Interviewer: The target is a bacterial glycosyl transferase family 28 C-terminal domain-containing protein: MILVTLGTQDQKFYRLLDCIEKSKIKDEIIVQAGGSSDYVSKKMKILKFINYDEMNKLIDEADLIITHGGTGSILTPLKKGKKVIAMARLEKYGEHINNHQKEIVSLFKKEGYILELDDNTNLDDLIKEAKTFKVRKYVSNTDNFISELKKLIDN

The starting minibinder is: SLSFEEYAIMFLEKFDKLNDEQKKEFEPYRELVLKLLIDQDMTEKQEKEAKEVMKKALKKIKKTLQ

This is the structural model for those sequences.
Amino acid sequence: MILVTLGTQDQKFYRLLDCIEKSKIKDEIIVQAGGSSDYVSKKMKILKFINYDEMNKLIDEADLIITHGGTGSILTPLKKGKKVIAMARLEKYGEHINNHQKEIVSLFKKEGYILELDDNTNLDDLIKEAKTFKVRKYVSNTDNFISELKKLIDN
Amino acid sequence: SLSFEEYAIMFLEKFDKLNDEQKKEFEPYRELVLKLLIDQDMTEKQEKEAKEVMKKALKKIKKTLQ
Repeated sequence: MILVTLGTQDQKFYRLLDCIEKSKIKDEIIVQAGGSSDYVSKKMKILKFINYDEMNKLIDEADLIITHGGTGSILTPLKKGKKVIAMARLEKYGEHINNHQKEIVSLFKKEGYILELDDNTNLDDLIKEAKTFKVRKYVSNTDNFISELKKLIDN
Repeated sequence: SLSFEEYAIMFLEKFDKLNDEQKKEFEPYRELVLKLLIDQDMTEKQEKEAKEVMKKALKKIKKTLQ
């Protein structure tokens, strides 16, 4: 089973759903679509909202997570050792008010935590790559990052 | 009153307006700001401290853009 999460933003994120609809995925696909829940699909089970307990069960059952660039949407499955493919919402498509999701997804990718889906990549290729992708364990380090930022400012 | 996240986003928007040499100077700031944004388990004390540090970082990058 593949779990797809688009977040709760009002802006449509049809671009990600279109990639999934056009893909060769044969697995069961469950989508928390939020503001995109009006999307009509032949292969996805589209839900507007999934409550916290049901979401945790679906994450535990999922073989793969496909999500937007929300930090929580990426981090929760990573902490459970799940493979994540993320597409950042972009301002130029009206998907978000800024491009900060791209910064977040790029950092997670650079650090080796996730695979990135964007306009230059193919979802079927990324799913194949995900079969051998080794999930890096995420560890928070807030106090150290605050200390390092203080050092930069004070110099 | 703005949150830590709001201050951090403002910093990243100012960073995008920097020239290439200024971006090299501020890249260590950008990396730490992004790492703080993805660390979701801040306590109230950590968030307050991160917010104060972020305000100072924001002031510094604004001066560079002047």

Designer: All the structures and binding outcomes here are predictions, with none measured.

Interviewer: If we introduced Lys35 to His and Lys60 to Leu into the binder, should we expect improvement?

Designer: Yes, improvement is expected, and this variant becomes the template. In helix 2, His35 keeps lysine's contact with the target's Phe145 and adds Leu107 and Glu111. In helix 3, Leu60 rests against target Ile153, which lysine only grazed. Both plausibly cover hydrophobic surface better, though neither earns the credit alone.

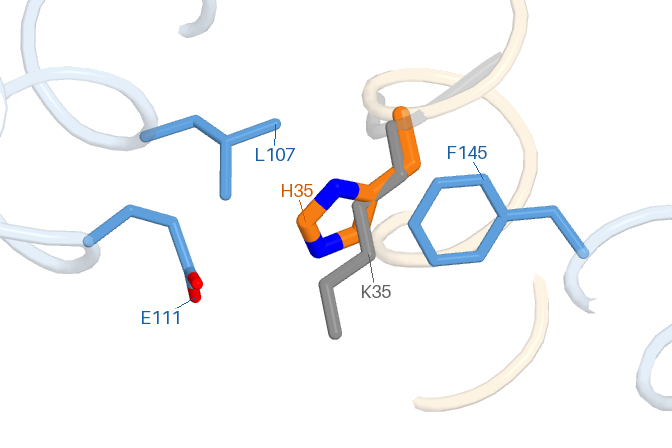
Lys35 to His beside target Leu107, Glu111 and Phe145, with the old side chain gray, the new orange and target residues blue. Throughout, dashed lines are the polar contacts of just the one model drawn; a bond that most other predictions lack is treated as absent in the text.

Interviewer: How does Ile9 to Tyr change affinity?

Designer: It probably raises it, so the template takes this edit. Isoleucine in helix 1 hardly reaches the target's His100, whereas the longer aromatic side chain lies against it, which may explain the gain.

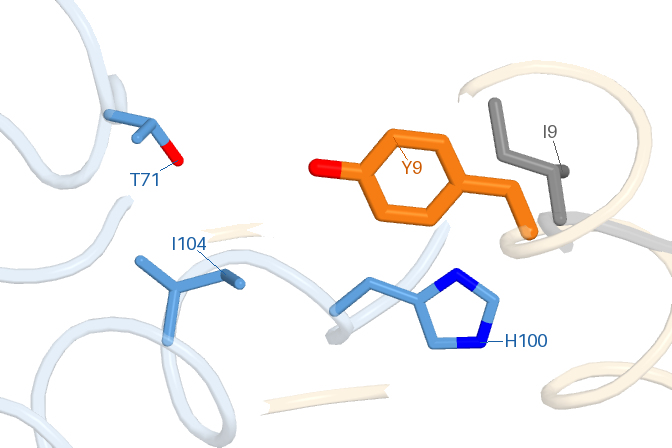
Ile9 to Tyr near target Thr71, His100 and Ile104.

Interviewer: Does Glu49 to Ala weaken binding?

Designer: No, predicted binding looks unaffected, and the template stays. This helix 3 glutamate touches the target's Ile146 and forms a salt bridge with Lys150, but also sits near negatively charged Asp143. Alanine removes both attraction and repulsion, which may cancel.

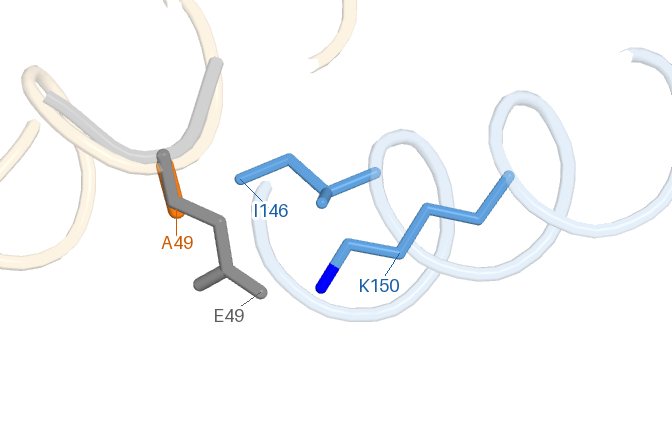
Glu49 to Ala near target Ile146 and Lys150.

Interviewer: Suppose Leu12 to Ser and Leu34 to Trp were introduced. What would happen?

Designer: Binding would probably weaken sharply. Ser12 gives up helix 1 packing against the target's His100. Trp34, in helix 2, spreads from target Glu103 onto His100 and Ile104, while binder Ile38 loses Ile104. Lost packing or crowding could be responsible.

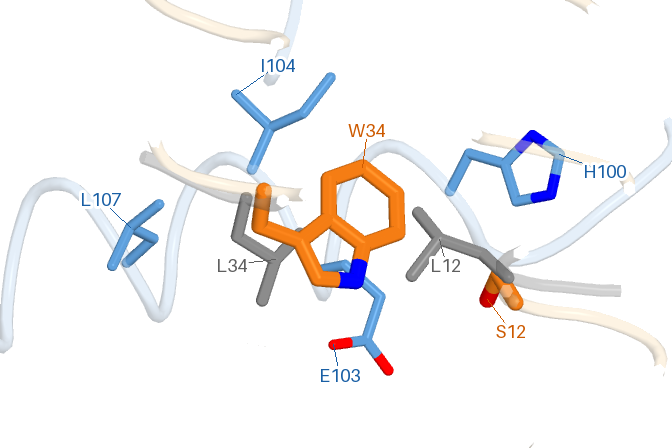
Leu12 to Ser and Leu34 to Trp near target His100, Glu103, Ile104 and Leu107.

Interviewer: With Leu37 to Trp and Ala50 to Asn, should we expect improvement?

Designer: No, expect a decline. In helix 2, Trp37 trades the target's Ile104 for His100. In helix 3, polar Asn50 only brushes target Ile146, where alanine sat snugly. Both give up a hydrophobic pairing, a likely cost.

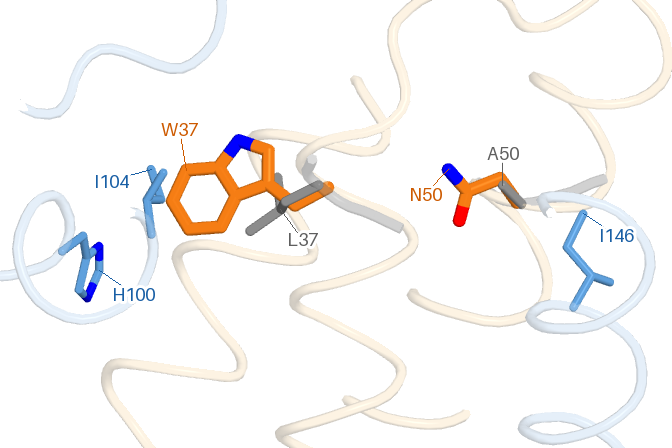
Leu37 to Trp and Ala50 to Asn near target His100, Ile104 and Ile146.

Interviewer: How do Asp39 to Glu and Ala57 to Lys change affinity?

Designer: They probably raise it, and both enter the template. In the loop after helix 2, Glu39 keeps hydrogen bonds to the target's Tyr138 and Thr142 and the Asn141 and Thr142 backbone. It loses Ser140 but packs against more neighbors, including Phe145. In helix 3, Ala57 hardly met the target, while Lys57 bonds to the backbone of target Leu149 and Leu152 and pairs with Asp154. A positive charge should suit that helix end, though either edit could drive the gain.

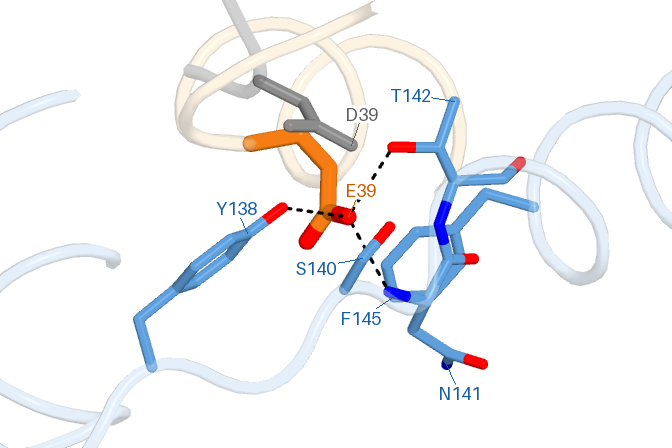
Asp39 to Glu among target Tyr138, Ser140, Asn141, Thr142 and Phe145.

Interviewer: Do Tyr9 to Ile and Tyr29 to Phe weaken binding?

Designer: No, the predictions show little difference, and the template stands. In helix 2, Phe29 loses a hydrogen bond to the target's Ile153 backbone but adds Leu149 to its Leu152 contact. Tyr9 by now only skims the target, as does Ile9, so its earlier advantage may depend on context.

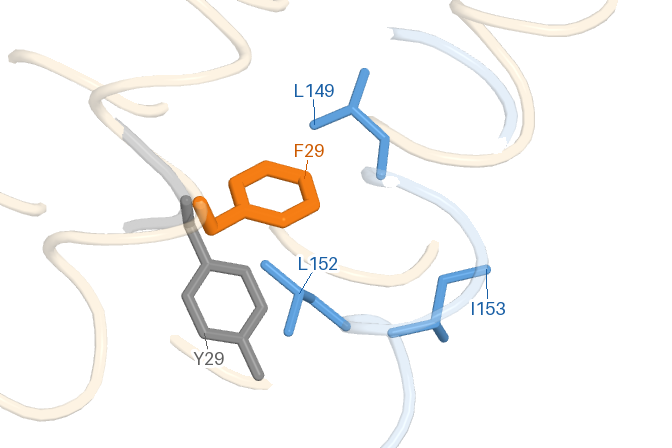
Tyr29 to Phe near target Leu149, Leu152 and Ile153.

Interviewer: Suppose we introduced Leu12 to Ile and Lys57 to Arg?

Designer: Binding would probably weaken greatly. Ile12 shifts from the target's His100 to Glu103. Arg57 touches target Ile153 but lacks lysine's backbone bonds and Asp154 salt bridge. Shape seems to matter even when charge and hydrophobicity are preserved.

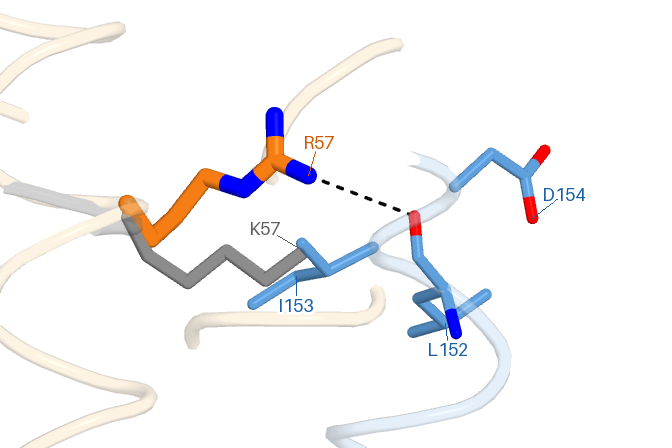
Lys57 to Arg near target Leu152, Ile153 and Asp154, with the old binder laid onto the new pose.

Interviewer: If we introduced Gln40 to Asn, should we expect improvement?

Designer: No, expect a steep decline. This loop residue still touches the target's Leu75 and Tyr138, keeps its backbone bond to Tyr138, and adds Lys79. The contacts don't explain the drop, though a shorter polar side chain may fit less well.

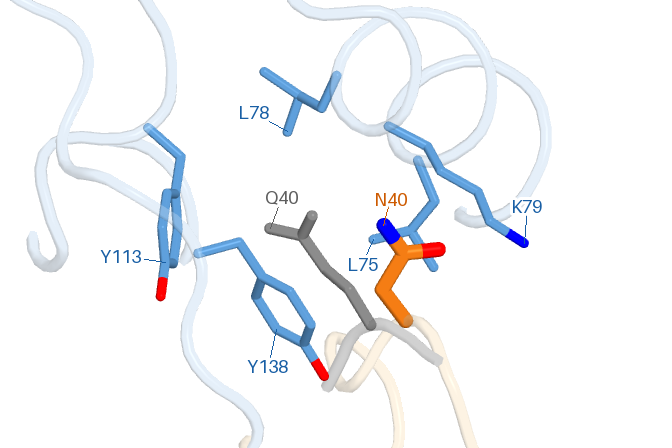
Gln40 to Asn among target Leu75, Leu78, Lys79, Tyr113 and Tyr138.

Interviewer: How do Glu39 to Asp and Gln40 to Leu change affinity?

Designer: They probably lower it a lot. Asp39 still hydrogen-bonds to the target's Tyr138 and Thr142, but loses the backbone bonds and most packing. Leu40 gains target Leu78 and Tyr113, yet its backbone releases Tyr138. Earlier templates made the backbone bonds with Asp39, so the combination may unseat the loop.

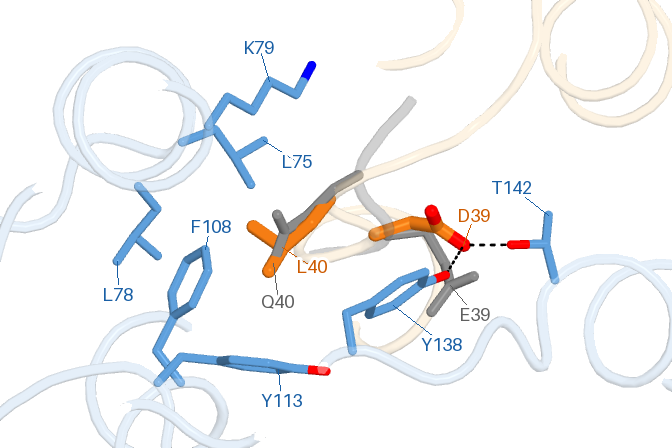
Glu39 to Asp and Gln40 to Leu near target Leu75, Tyr113, Tyr138 and Thr142.

Interviewer: Do Pro28 to Val and Leu34 to Val weaken binding?

Designer: Yes, substantially, in the predictions. Val28 retains the target's Leu152, and Val34 keeps Glu103 and adds Leu107, so their own contacts don't explain it. Two beta-branched residues might distort helix 2, where binder Leu36 loses target Thr142.

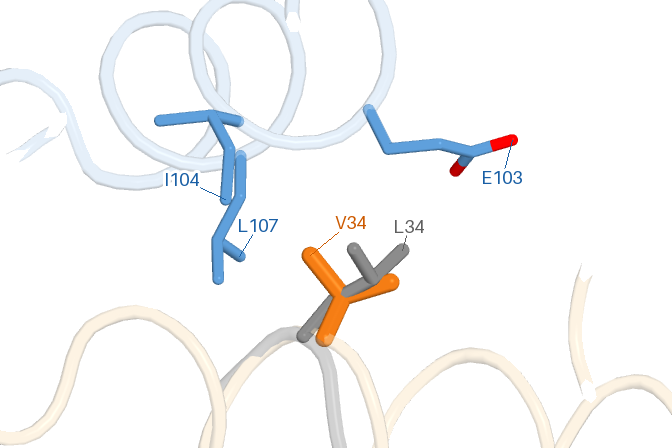
Leu34 to Val near target Glu103, Ile104 and Leu107.

Interviewer: Suppose Leu12 to Arg and Arg30 to Glu were introduced?

Designer: Binding would probably be much weaker. Arg12 takes over the salt bridge with the target's Glu103 but abandons His100. In helix 2, Glu30 now puts a negative charge beside Glu103, and the relocated bridge apparently cannot compensate.

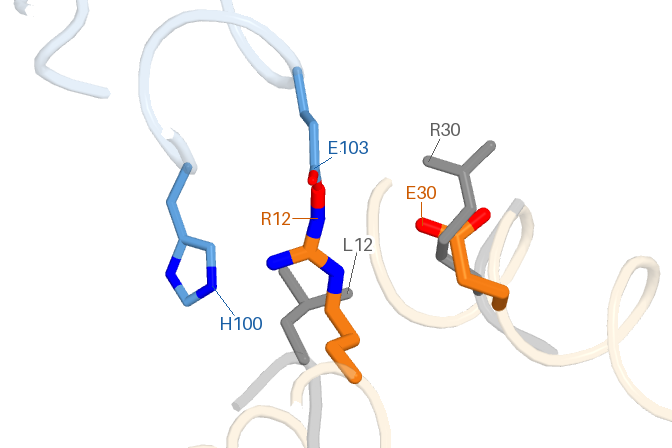
Leu12 to Arg and Arg30 to Glu near target His100 and Glu103.

Interviewer: With Leu36 to Phe and Ala50 to Trp, should we expect improvement?

Designer: No, expect a large decline. In helix 2, Phe36 keeps the target's Phe145 but swaps Thr142 for Ile146, while Trp50 moves from Ile146 to Leu149. The two rings may be too bulky against this target helix.

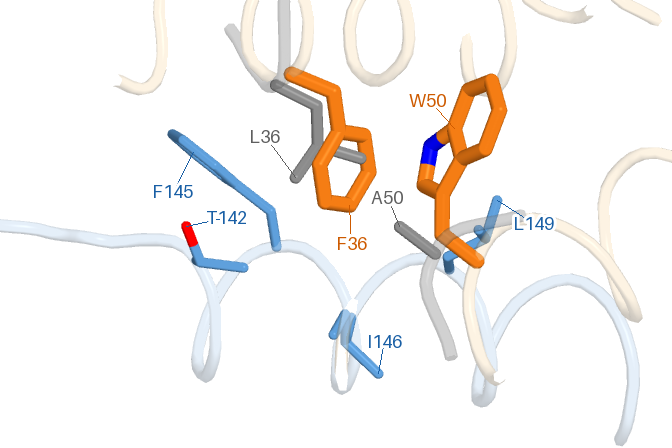
Leu36 to Phe and Ala50 to Trp near target Thr142, Phe145, Ile146 and Leu149.

Interviewer: How does Gln40 to Met change affinity?

Designer: It probably leaves it unchanged, so the template keeps glutamine. Methionine preserves the backbone bond to the target's Tyr138 and adds Leu78, Lys79 and Tyr113, without evident benefit. Given the asparagine result, a long, flexible side chain may matter more than polarity.

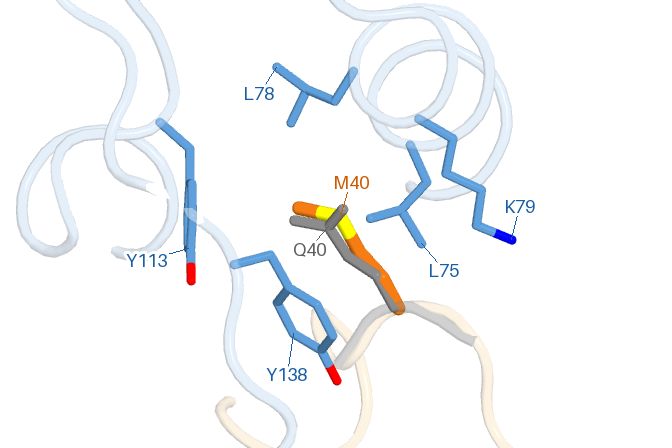
Gln40 to Met among target Leu75, Leu78, Lys79, Tyr113 and Tyr138.

Interviewer: Do Tyr29 to Asp and Leu37 to Lys weaken binding?

Designer: Yes, a severe loss is predicted. Asp29 lies against the target's Leu149 and Leu152 without tyrosine's hydrogen bond, and Lys37 still meets Ile104. Both press charges onto hydrophobic surface, where shedding water is likely costly.

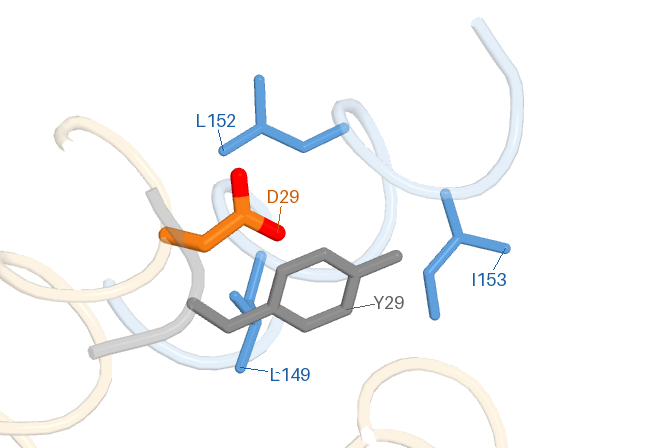
Tyr29 to Asp near target Leu149, Leu152 and Ile153.

Interviewer: Suppose we introduced Arg30 to Asp and His35 to Ser?

Designer: Binding would probably weaken drastically. The pose is too uncertain to read new contacts from. The edits remove the arginine that pairs with the target's Glu103 and the ring covering Leu107 and Phe145, and either loss could matter.

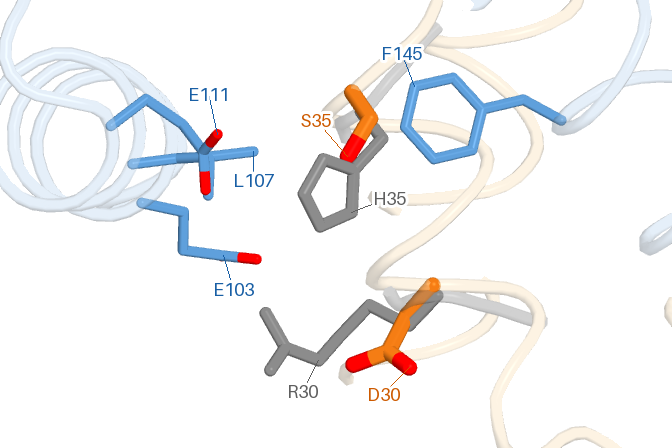
Arg30 to Asp and His35 to Ser near target Glu103, Leu107, Glu111 and Phe145, with the variant laid onto the earlier design's pose.

Interviewer: With Arg30 to Leu and Leu34 to Phe, should we expect improvement?

Designer: No, expect a major decline. Leu30 loses the salt bridge to the target's Glu103 and finds no lasting partner. Phe34 extends onto target His100 and Ile104, while binder Leu37 loses Ile104, suggesting crowding like that with tryptophan.

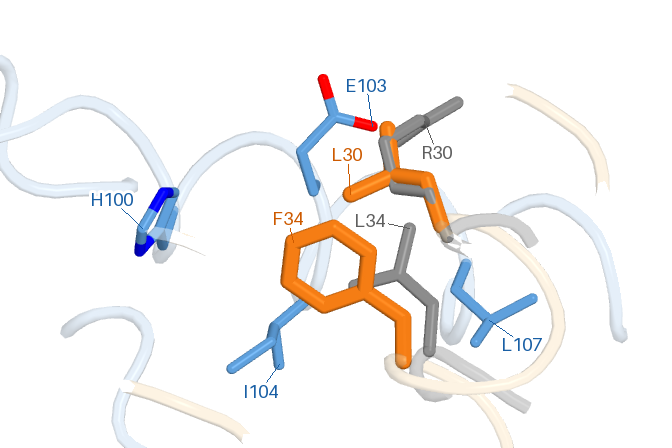
Arg30 to Leu and Leu34 to Phe near target His100, Glu103, Ile104 and Leu107.

Interviewer: How does Glu39 to Gln change affinity?

Designer: It probably lowers it sharply. Glutamine keeps its bonds to the target's Tyr138 and backbone, but loses the one to the Thr142 side chain and packs less widely. Since size scarcely changes, the negative charge likely matters, suiting the hydrogen-bond donors where this target helix begins.

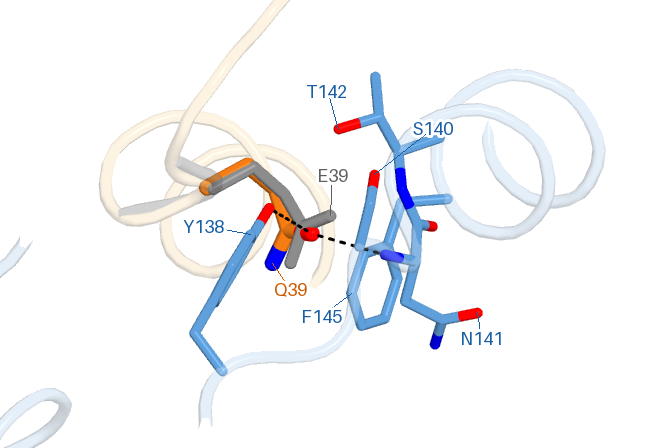
Glu39 to Gln among target Tyr138, Ser140, Asn141, Thr142 and Phe145.

Interviewer: Which design is best overall?

Designer: The template carrying Ile9 to Tyr, Lys35 to His, Asp39 to Glu, Ala57 to Lys and Lys60 to Leu. It is predicted to bind far better than the start, with a confidently modelled interface: SLSFEEYAYMFLEKFDKLNDEQKKEFEPYRELVLHLLIEQDMTEKQEKEAKEVMKKKLKLIKKTLQ

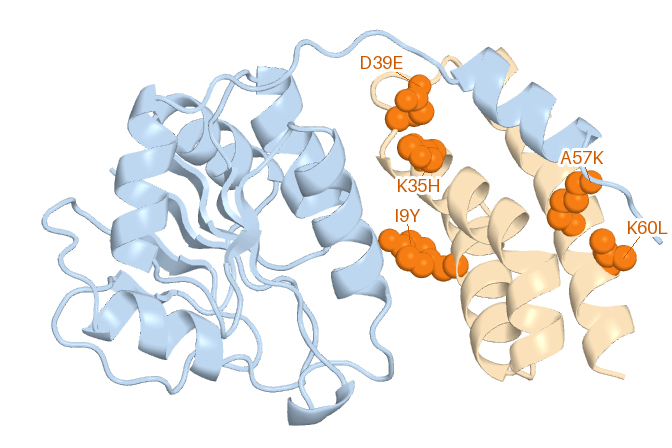
The final complex, with the target pale blue, the binder pale orange and side chains that differ from the start as orange spheres.

Interviewer: What does this target want from a binder?

Designer: The clearest preferences are in the binder's loop. The predictions favor an acid at position 39, glutamate in the best design, bonding around the target's Tyr138, Asn141 and Thr142, and glutamine or methionine at 40.

Evidence elsewhere comes mostly from paired edits. It favors binder Leu12 against target His100, Arg30 and Leu34 at Glu103, His35 and Leu36 over Phe145, and Leu37 on Ile104. Along the target's last helix and tail, it favors a small residue at binder position 50, an aromatic at 29, Lys57 reaching the backbone and Asp154, and leucine at 60. Position 49 appears tolerant.

The predictions argue against shortening residue 40, neutralizing 39, placing acids at 30, burying charges at 29 or 37, and adding large rings at 34, 36, 37 or 50. Extra contacts alone do not reliably improve predicted binding.